Researcher: What surface does the binder cover on this target, a SWIM-type domain-containing protein from Lophotrochozoa?

Modeller: A mostly helical patch near the N-terminus, where hydrophobic side chains lie among charged ones, along with part of a later loop.

Researcher: Here is the target: MEDICEKLLKEVERSYGETGKLSDDLLSALNCLFHGTLLSALELVDKSSVTKMTSPSGRTVFQVIGASGAPYLCLANLNYCSCPAYNFSVLKKEEHLMCKHVLAMRLSQAMNRCKKLDVTNEEITSMILSLD

And here is the starting design, an 83-residue minibinder: NSHEYIAKLFDLLIELLRLMERGEDKETKKKIEELDKKVDEVYKEAKNSGVIKKFRDQKILESIYEDIKEIIKPFLDIYDRQQ

Here is the predicted structure of the unmutated complex.
């Protein structure tokens, strides 16, 4: 299933890069995989809720601000999020392929909508270590 | 494995979207008609095999199939009217 998600997200990146918009056909394809999670993720994207944090070492961590204003840390290479919905609905119950924060992170990357923040190597190490 | 049918339908969906970008010519319409038949074959095989057990994965299979058919439907309707 991860391969299918990666193919779709690469197609979003390609098409958005060429047209500057997320077509209705791509929205329908995204809905096939993500259903209700898609709307929630798109709201986070529209609010510019995703920040890509990068250190001089080249390490990256993403922050996603939830609807309540709570910050969550996400890792793109693992499709990981620190939120309870990731652990429960994605890992344990396998009801969703991604939580809304991971999907928002991935869509924000594909659509070049991430805020950017440079952080120190010490700061990014502290953030990664906080994820257990 | 159970994800092979979903992957096949998904690849057909991506192929369809790329064909739609090329516009409406005779060759593109023929490829869409061939794709429509292949989609029905893969979907039927997936349903008959019973290998897709998880409700999440069944829902994804149905959603991809329905999306493909909704995209193709205008072409079939236009073609039928021309006859």
């Amino acid at each position: 299933m991860e391969d299918i998600c990666e193919k779709l997200l690469k197609e979003v990146e390609r098409s958005y890069g060429e047209t500057g918009k997320l077509s209705d056909d791509l929205l329908s394809a995204l809905n096939c995989l993500f259903h209700g999670t898609l709307l929630s993720a798109l709201e986070l994207v529209d609010k510019s809720s995703v920040t890509k944090m990068t250190s001089p070492s080249g390490r990256t961590v993403f922050q996603v601000i939830g609807a309540s204003g709570a910050p969550y840390l996400c890792l793109a290479n693992l499709n990981y999020c620190s939120c309870p919905a990731y652990n429960f609905s994605v890992l344990k119950k396998e009801e969703h392929l991604m939580c809304k924060h991971v999907l928002a992170m991935r869509l924000s990357q594909a659509m070049n909508r991430c805020k950017k923040l440079d952080v120190t190597n010490e700061e990014i190490t502290s953030m990664i270590l906080s994820l257990d | 494995n159970s994800h092979e049918y979903i992957a096949k339908l998904f690849d057909l969906l991506i192929e369809l979207l790329r064909l739609m970008e090329r516009g409406e010519d005779k060759e593109t319409k023929k490829k869409i008609e061939e794709l429509d038949k292949k989609v029905d074959e893969v979907y039927k095989e997936a349903k008959n095999s019973g290998v897709i057990k998880k409700f999440r994965d069944q829902k994804i299979l149905e959603s991809i199939y329905e999306d493909i058919k909704e995209i193709i439907k205008p072409f079939l309707d236009i073609y039928d009217r021309q006859q």

Modeller: The binder's first helix lies along target Met1, Ile4, Lys7, Glu11, Asp25 and Ala29. Its third helix covers target Cys32 and Leu33 and reaches the loop from Glu94 to Leu97. All structures and outcomes here are computed, and no experiment supports them. Each candidate is compared with the parent sequence, the best design up to that point.

Researcher: What does p.Arg56Phe do in the binder's third helix?

Modeller: Predicted binding is weaker. Arg56 hydrogen-bonds to the backbone of target Glu94 and rests against Glu95, His96 and Leu97. A phenyl ring cannot donate that bond, which may explain the loss, though the candidate has no reliable pose to inspect.

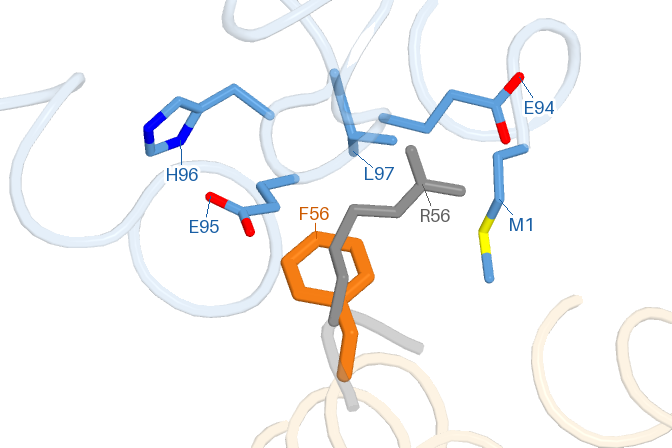
The p.Arg56Phe site by target Met1 and Glu94 to Leu97; close-ups show old side chains in gray, new ones in orange and target residues in blue. Here and below, any dashes link polar atoms that lie close in one sampled model; the discussion ignores those that don't recur across predictions.

Researcher: And p.Ser63Gln, further along that helix?

Modeller: It scores level with the parent sequence. Glutamine keeps serine's contact with target Cys32 but drops its hydrogen bond to His35. Other contacts shift in both directions, so that bond seems dispensable. Ser63 stays.

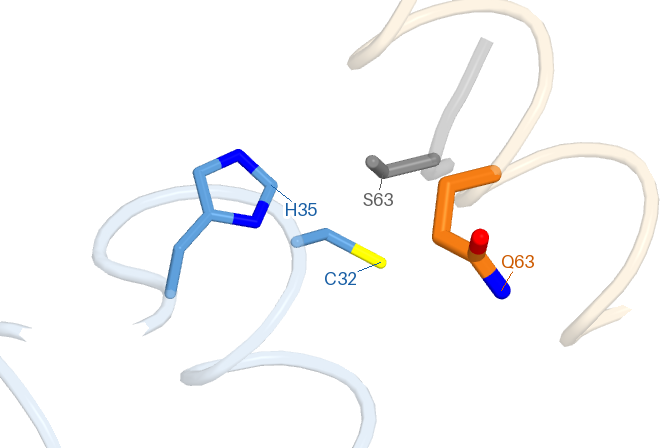
The p.Ser63Gln site with target Cys32 and His35.

Researcher: What about p.Asp57Asn?

Modeller: That is a predicted loss, and the complex can no longer be modelled with confidence. Asp57 only grazes target Met1, so its contacts do not explain why swapping the acid for an amide costs anything.

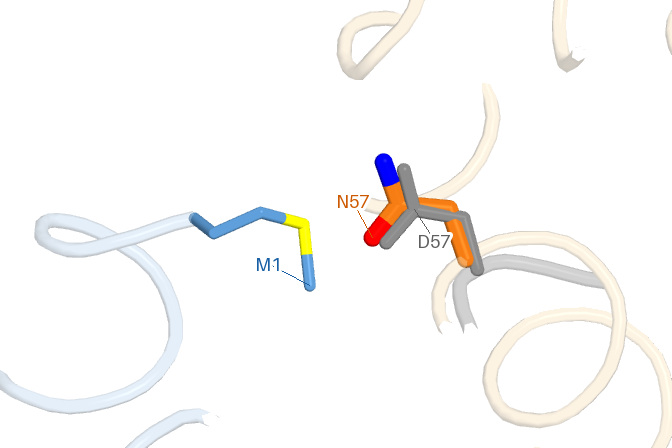
The p.Asp57Asn site beside target Met1.

Researcher: How does p.Leu17Ile fare in the first helix?

Modeller: The modelled interface improves. Leucine lies against target Asp25, while isoleucine also reaches Leu26. Branching closer to the backbone may suit this hydrophobic neighbour. Along the same helix, binder Ile14 gains contact with target Lys7 and binder Glu21 hydrogen-bonds to Ser15, although the third helix gives up some loop contacts. Ile17 joins the parent sequence.

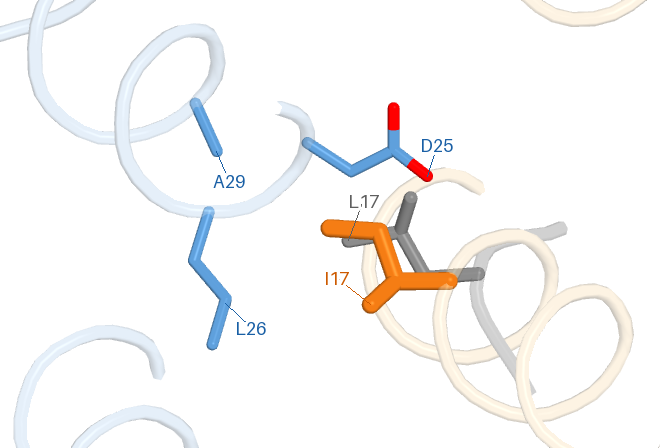
The p.Leu17Ile site with target Asp25, Leu26 and Ala29.

Researcher: What happens with p.Asp11Glu?

Modeller: It scores below the parent sequence. Both acids form a salt bridge with target Lys7, so the contacts offer no clear cause. Perhaps the longer, more flexible glutamate pays more to hold the same pairing.

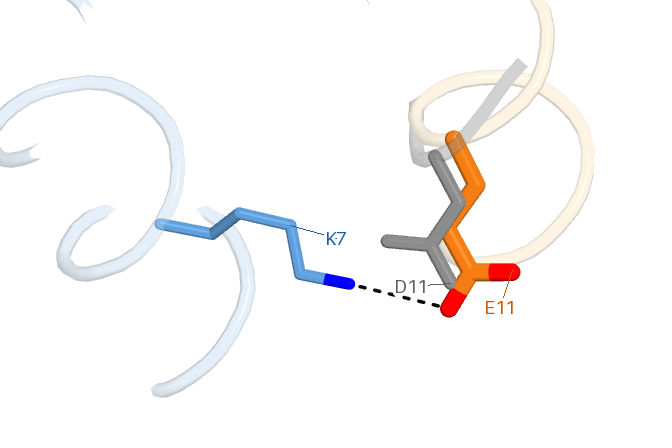
The p.Asp11Glu site facing target Lys7.

Researcher: And p.Ile14Tyr, a turn further on?

Modeller: Predicted binding is much weaker, with no trustworthy pose. Ile14 fits against target Lys7 and Glu11, whose side chains have nonpolar stems beneath their charged tips. I infer that a compact aliphatic group suits that space better than a long phenolic one.

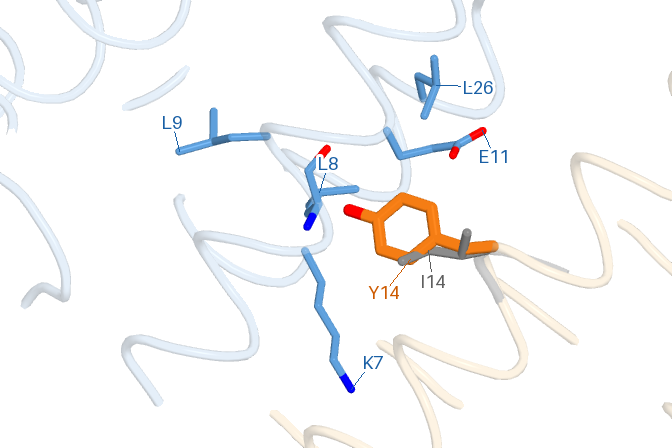
The p.Ile14Tyr candidate laid onto the parent's pose, near target Lys7, Leu8, Glu11 and Leu26.

Researcher: Back in the third helix, what does p.Ile64Met give?

Modeller: Predicted binding is essentially unchanged. In this parent, Ile64 only brushes target Cys32, and methionine settles against it more fully. However, binder Ile17 loses target Leu26 and binder Phe10 loses Leu33, among other shifts, so gains and losses may cancel. Ile64 remains.

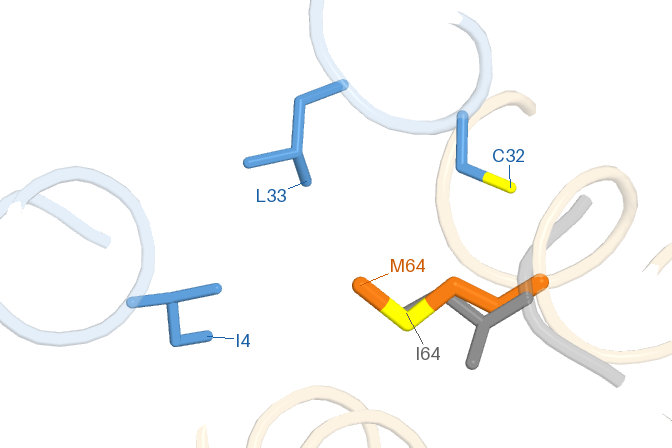
The p.Ile64Met site with target Ile4, Cys32 and Leu33.

Researcher: What about p.Ala7Phe, early in the first helix?

Modeller: It is predicted to destabilize the complex. The ring keeps alanine's contact with target Ile4 and adds Met1, but further along, binder Ile14 loses target Lys7 and binder Glu21 loses its bond to Ser15. The extra bulk may nudge the whole helix out of place.

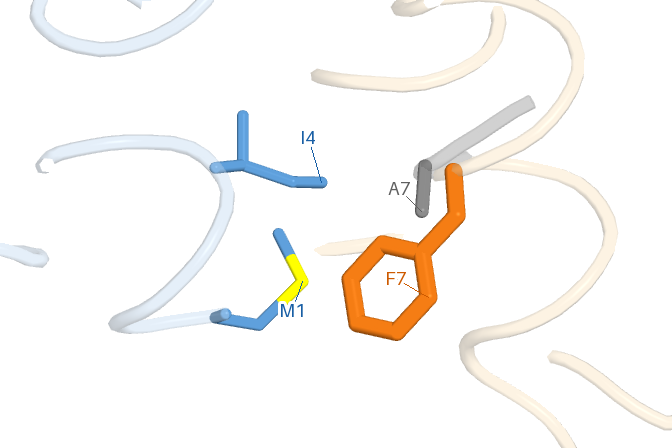
The p.Ala7Phe site with target Met1 and Ile4.

Researcher: How does p.Ile60Met compare?

Modeller: The modelled interface deteriorates. Methionine touches target Met1 and Leu33 just as isoleucine does. Nearby, binder Arg56 gains a backbone hydrogen bond to target Glu95 but leaves Leu97, and the salt bridge from binder Lys54 to target Glu94 disappears. Those shifts may contribute, but the cause is unclear.

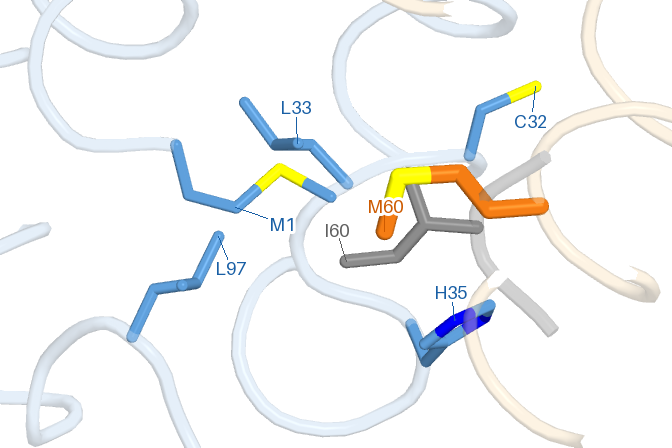
The p.Ile60Met site among target Met1, Cys32, Leu33, His35 and Leu97.

Researcher: And p.Asp11Asn?

Modeller: A large predicted loss, and the binder's placement becomes uncertain. Asparagine is about the size of aspartate but neutral, so it cannot form the salt bridge with target Lys7. Together with the glutamate result, this suggests that both charge and length matter.

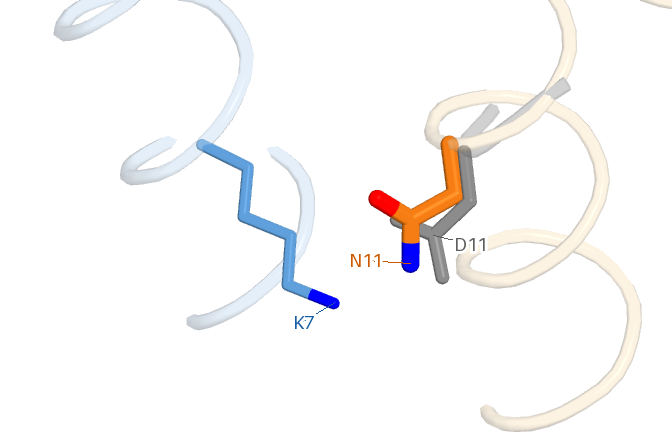
The p.Asp11Asn candidate superimposed on the parent's pose, beside target Lys7.

Researcher: What does p.Met20Arg do, late in the first helix?

Modeller: It scores far above the parent sequence. Methionine hardly reaches target Asp25, whereas arginine lies against it and forms a salt bridge. No other contact changes, so giving that carboxylate a positive partner is the likely source of the gain. Arg20 is carried forward alongside Ile17.

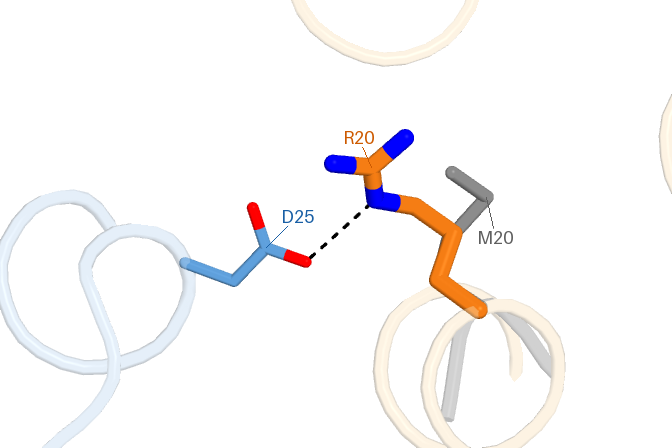
The p.Met20Arg site facing target Asp25.

Researcher: What comes of p.Ile60Trp?

Modeller: The candidate scores about the same as the new parent sequence. Tryptophan keeps target Met1 and trades Leu33 for Leu97. The Lys54 salt bridge to target Glu94 goes here too, so its loss is a doubtful explanation for the methionine result. There seems to be room for bulk but no reward, and Ile60 stays.

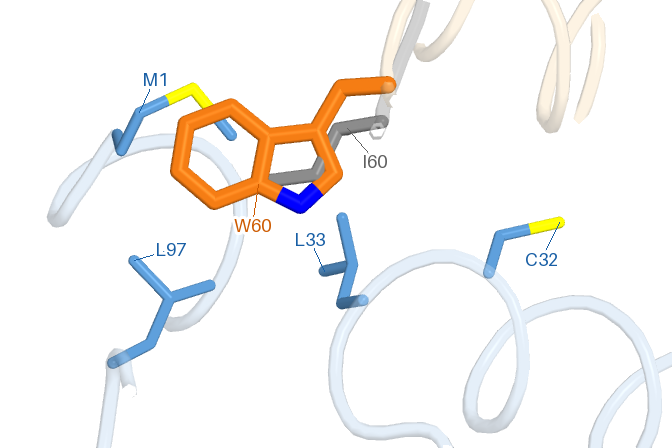
The p.Ile60Trp site with target Met1, Cys32, Leu33 and Leu97.

Researcher: And p.Phe10Val, in the middle of the first helix?

Modeller: Predicted binding is stronger. In this parent, the ring touches target Ile4 and Leu33; valine keeps Ile4 and meets Lys7 instead. Binder Asp11 now nestles against Lys7 as well as pairing with its charge, and binder Ile60 reaches target Leu97. The smaller side chain may let the helices seat more snugly. Val10 enters the parent sequence.

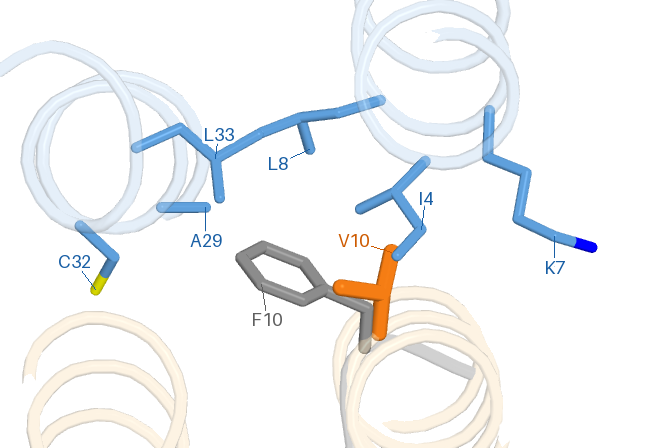
The p.Phe10Val site among target Ile4, Lys7, Leu8, Ala29, Cys32 and Leu33.

Researcher: How does p.Ile14Trp fare on that background?

Modeller: It is predicted to destabilize the complex severely, leaving no dependable pose. As with tyrosine, a large ring probably cannot reproduce the fit of isoleucine against target Lys7 and Glu11.

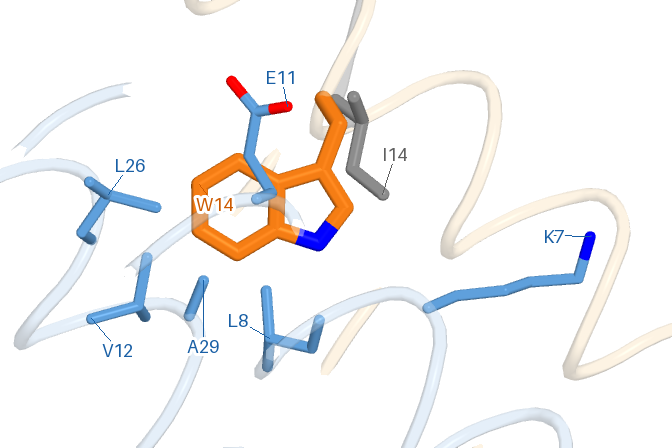
The p.Ile14Trp candidate laid onto the parent's pose, near target Lys7, Leu8, Glu11 and Leu26.

Researcher: What about p.Lys26Glu, in the binder's second helix?

Modeller: There is no appreciable predicted gain or loss. Neither side chain makes lasting contact with the target, which is probably why reversing the charge matters little. Binder Glu21 loses its hydrogen bond to target Ser15 at no evident cost. Lys26 is retained.

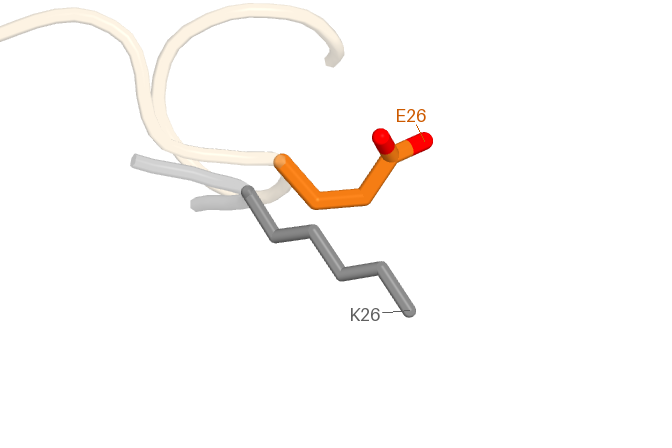
The p.Lys26Glu site, with no target residue close enough to draw.

Researcher: And p.Thr28Ile in the same helix?

Modeller: The modelled interface holds steady. Neither threonine nor isoleucine engages the target, so the added hydrophobic surface has no partner there. Binder Glu21 picks up target Thr19 and binder Asp57 picks up Met1, but the mutation is not adopted.

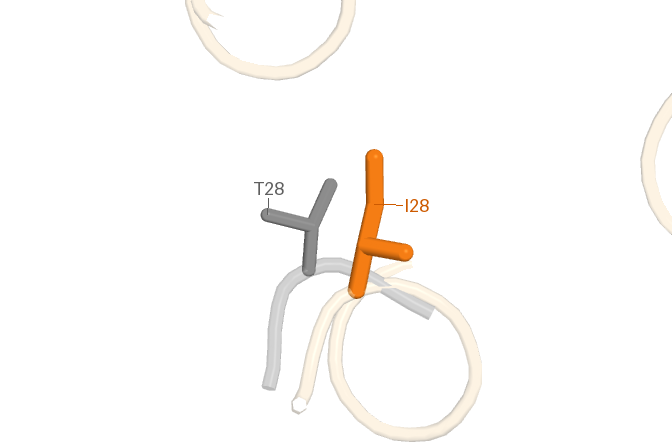
The p.Thr28Ile site, with no target residue within drawing range.

Researcher: What does p.Leu13Tyr do?

Modeller: It scores on a par with the parent sequence. Both side chains rest on target Ala29, whose small size may leave room for a ring. Binder Val10 and Ile14 gain contact with target Leu8, while binder Asp67 loses its packing against Ser28. Leu13 stays.

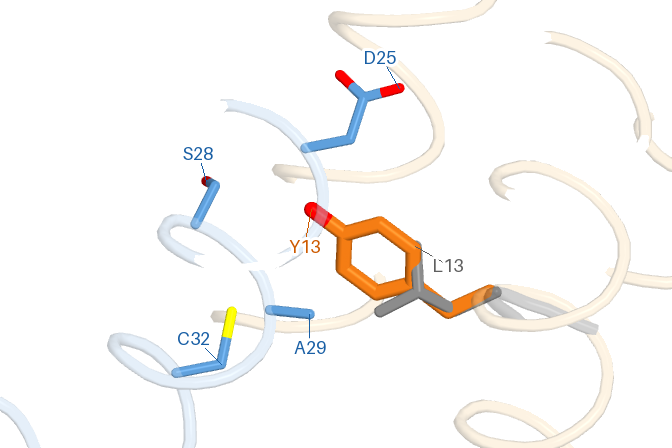
The p.Leu13Tyr site with target Asp25, Ser28, Ala29 and Cys32.

Researcher: And p.Asp11Phe?

Modeller: Predicted binding is weaker. Aspartate both touches target Lys7 and pairs with its charge, while phenylalanine makes no stable target contact. Binder Val10 loses Lys7 too. This again points to a short acid, though it does not explain why asparagine costs more.

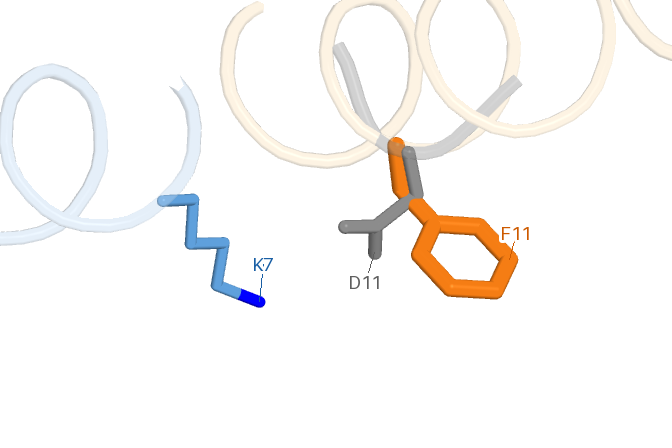
The p.Asp11Phe site beside target Lys7.

Researcher: What happens with p.Ile14Lys?

Modeller: The modelled interface deteriorates sharply, and no convincing pose emerges. Lysine could in principle pair with target Glu11, but it would also bring positive charge near Lys7. Since both aromatic replacements also bring large predicted losses, the common cause is probably the loss of isoleucine's compact, nonpolar fit.

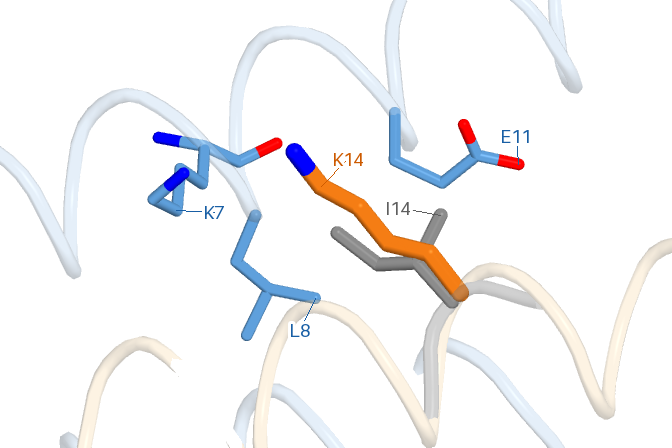
The p.Ile14Lys candidate superimposed on the parent's pose, near target Lys7, Leu8 and Glu11.

Researcher: Which design is best overall?

Modeller: The one carrying p.Leu17Ile, p.Met20Arg and p.Phe10Val. It scores far above the starting design, and its interface is predicted with confidence.

Its sequence is: NSHEYIAKLVDLLIELIRLRERGEDKETKKKIEELDKKVDEVYKEAKNSGVIKKFRDQKILESIYEDIKEIIKPFLDIYDRQQ

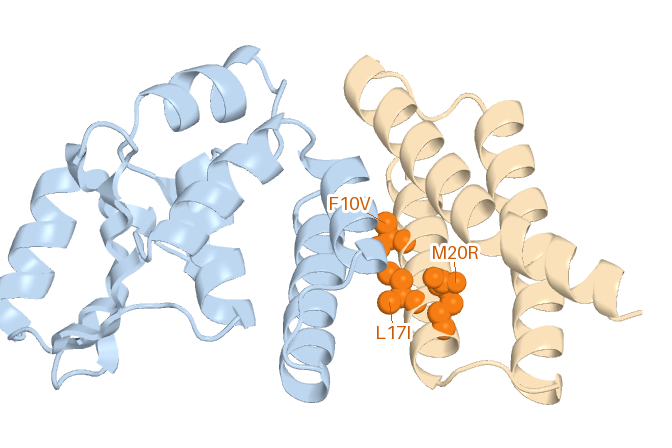
The whole final complex, with the target pale blue, the binder pale orange and the side chains that differ from the start as orange spheres.

Researcher: So what does this target want from a binder?

Modeller: The predictions favor a first helix with compact nonpolar side chains: Ala7 against target Ile4, Val10 against Ile4 and Lys7, Ile14 against Lys7 and Glu11, and Ile17 against Asp25 and Leu26. They also favor matched charges, with binder Asp11 as a short acid for target Lys7 and binder Arg20 as a positive partner for Asp25. Binder Arg18 and Glu21 pair with target Glu11 and Arg14, though neither is varied here.

In the third helix, the predictions favor keeping Arg56, which bonds to the target's Glu94 backbone, its neighbour Asp57, and Ile60 against target Met1 and Leu97. Binder positions 13, 63 and 64 each tolerate the substitution tried, as do 26 and 28 away from the interface.

The choices to avoid, on these predictions, are aromatic rings at binder positions 7, 10, 14 and 56, lysine at 14, methionine at 60, and lengthening or neutralizing Asp11.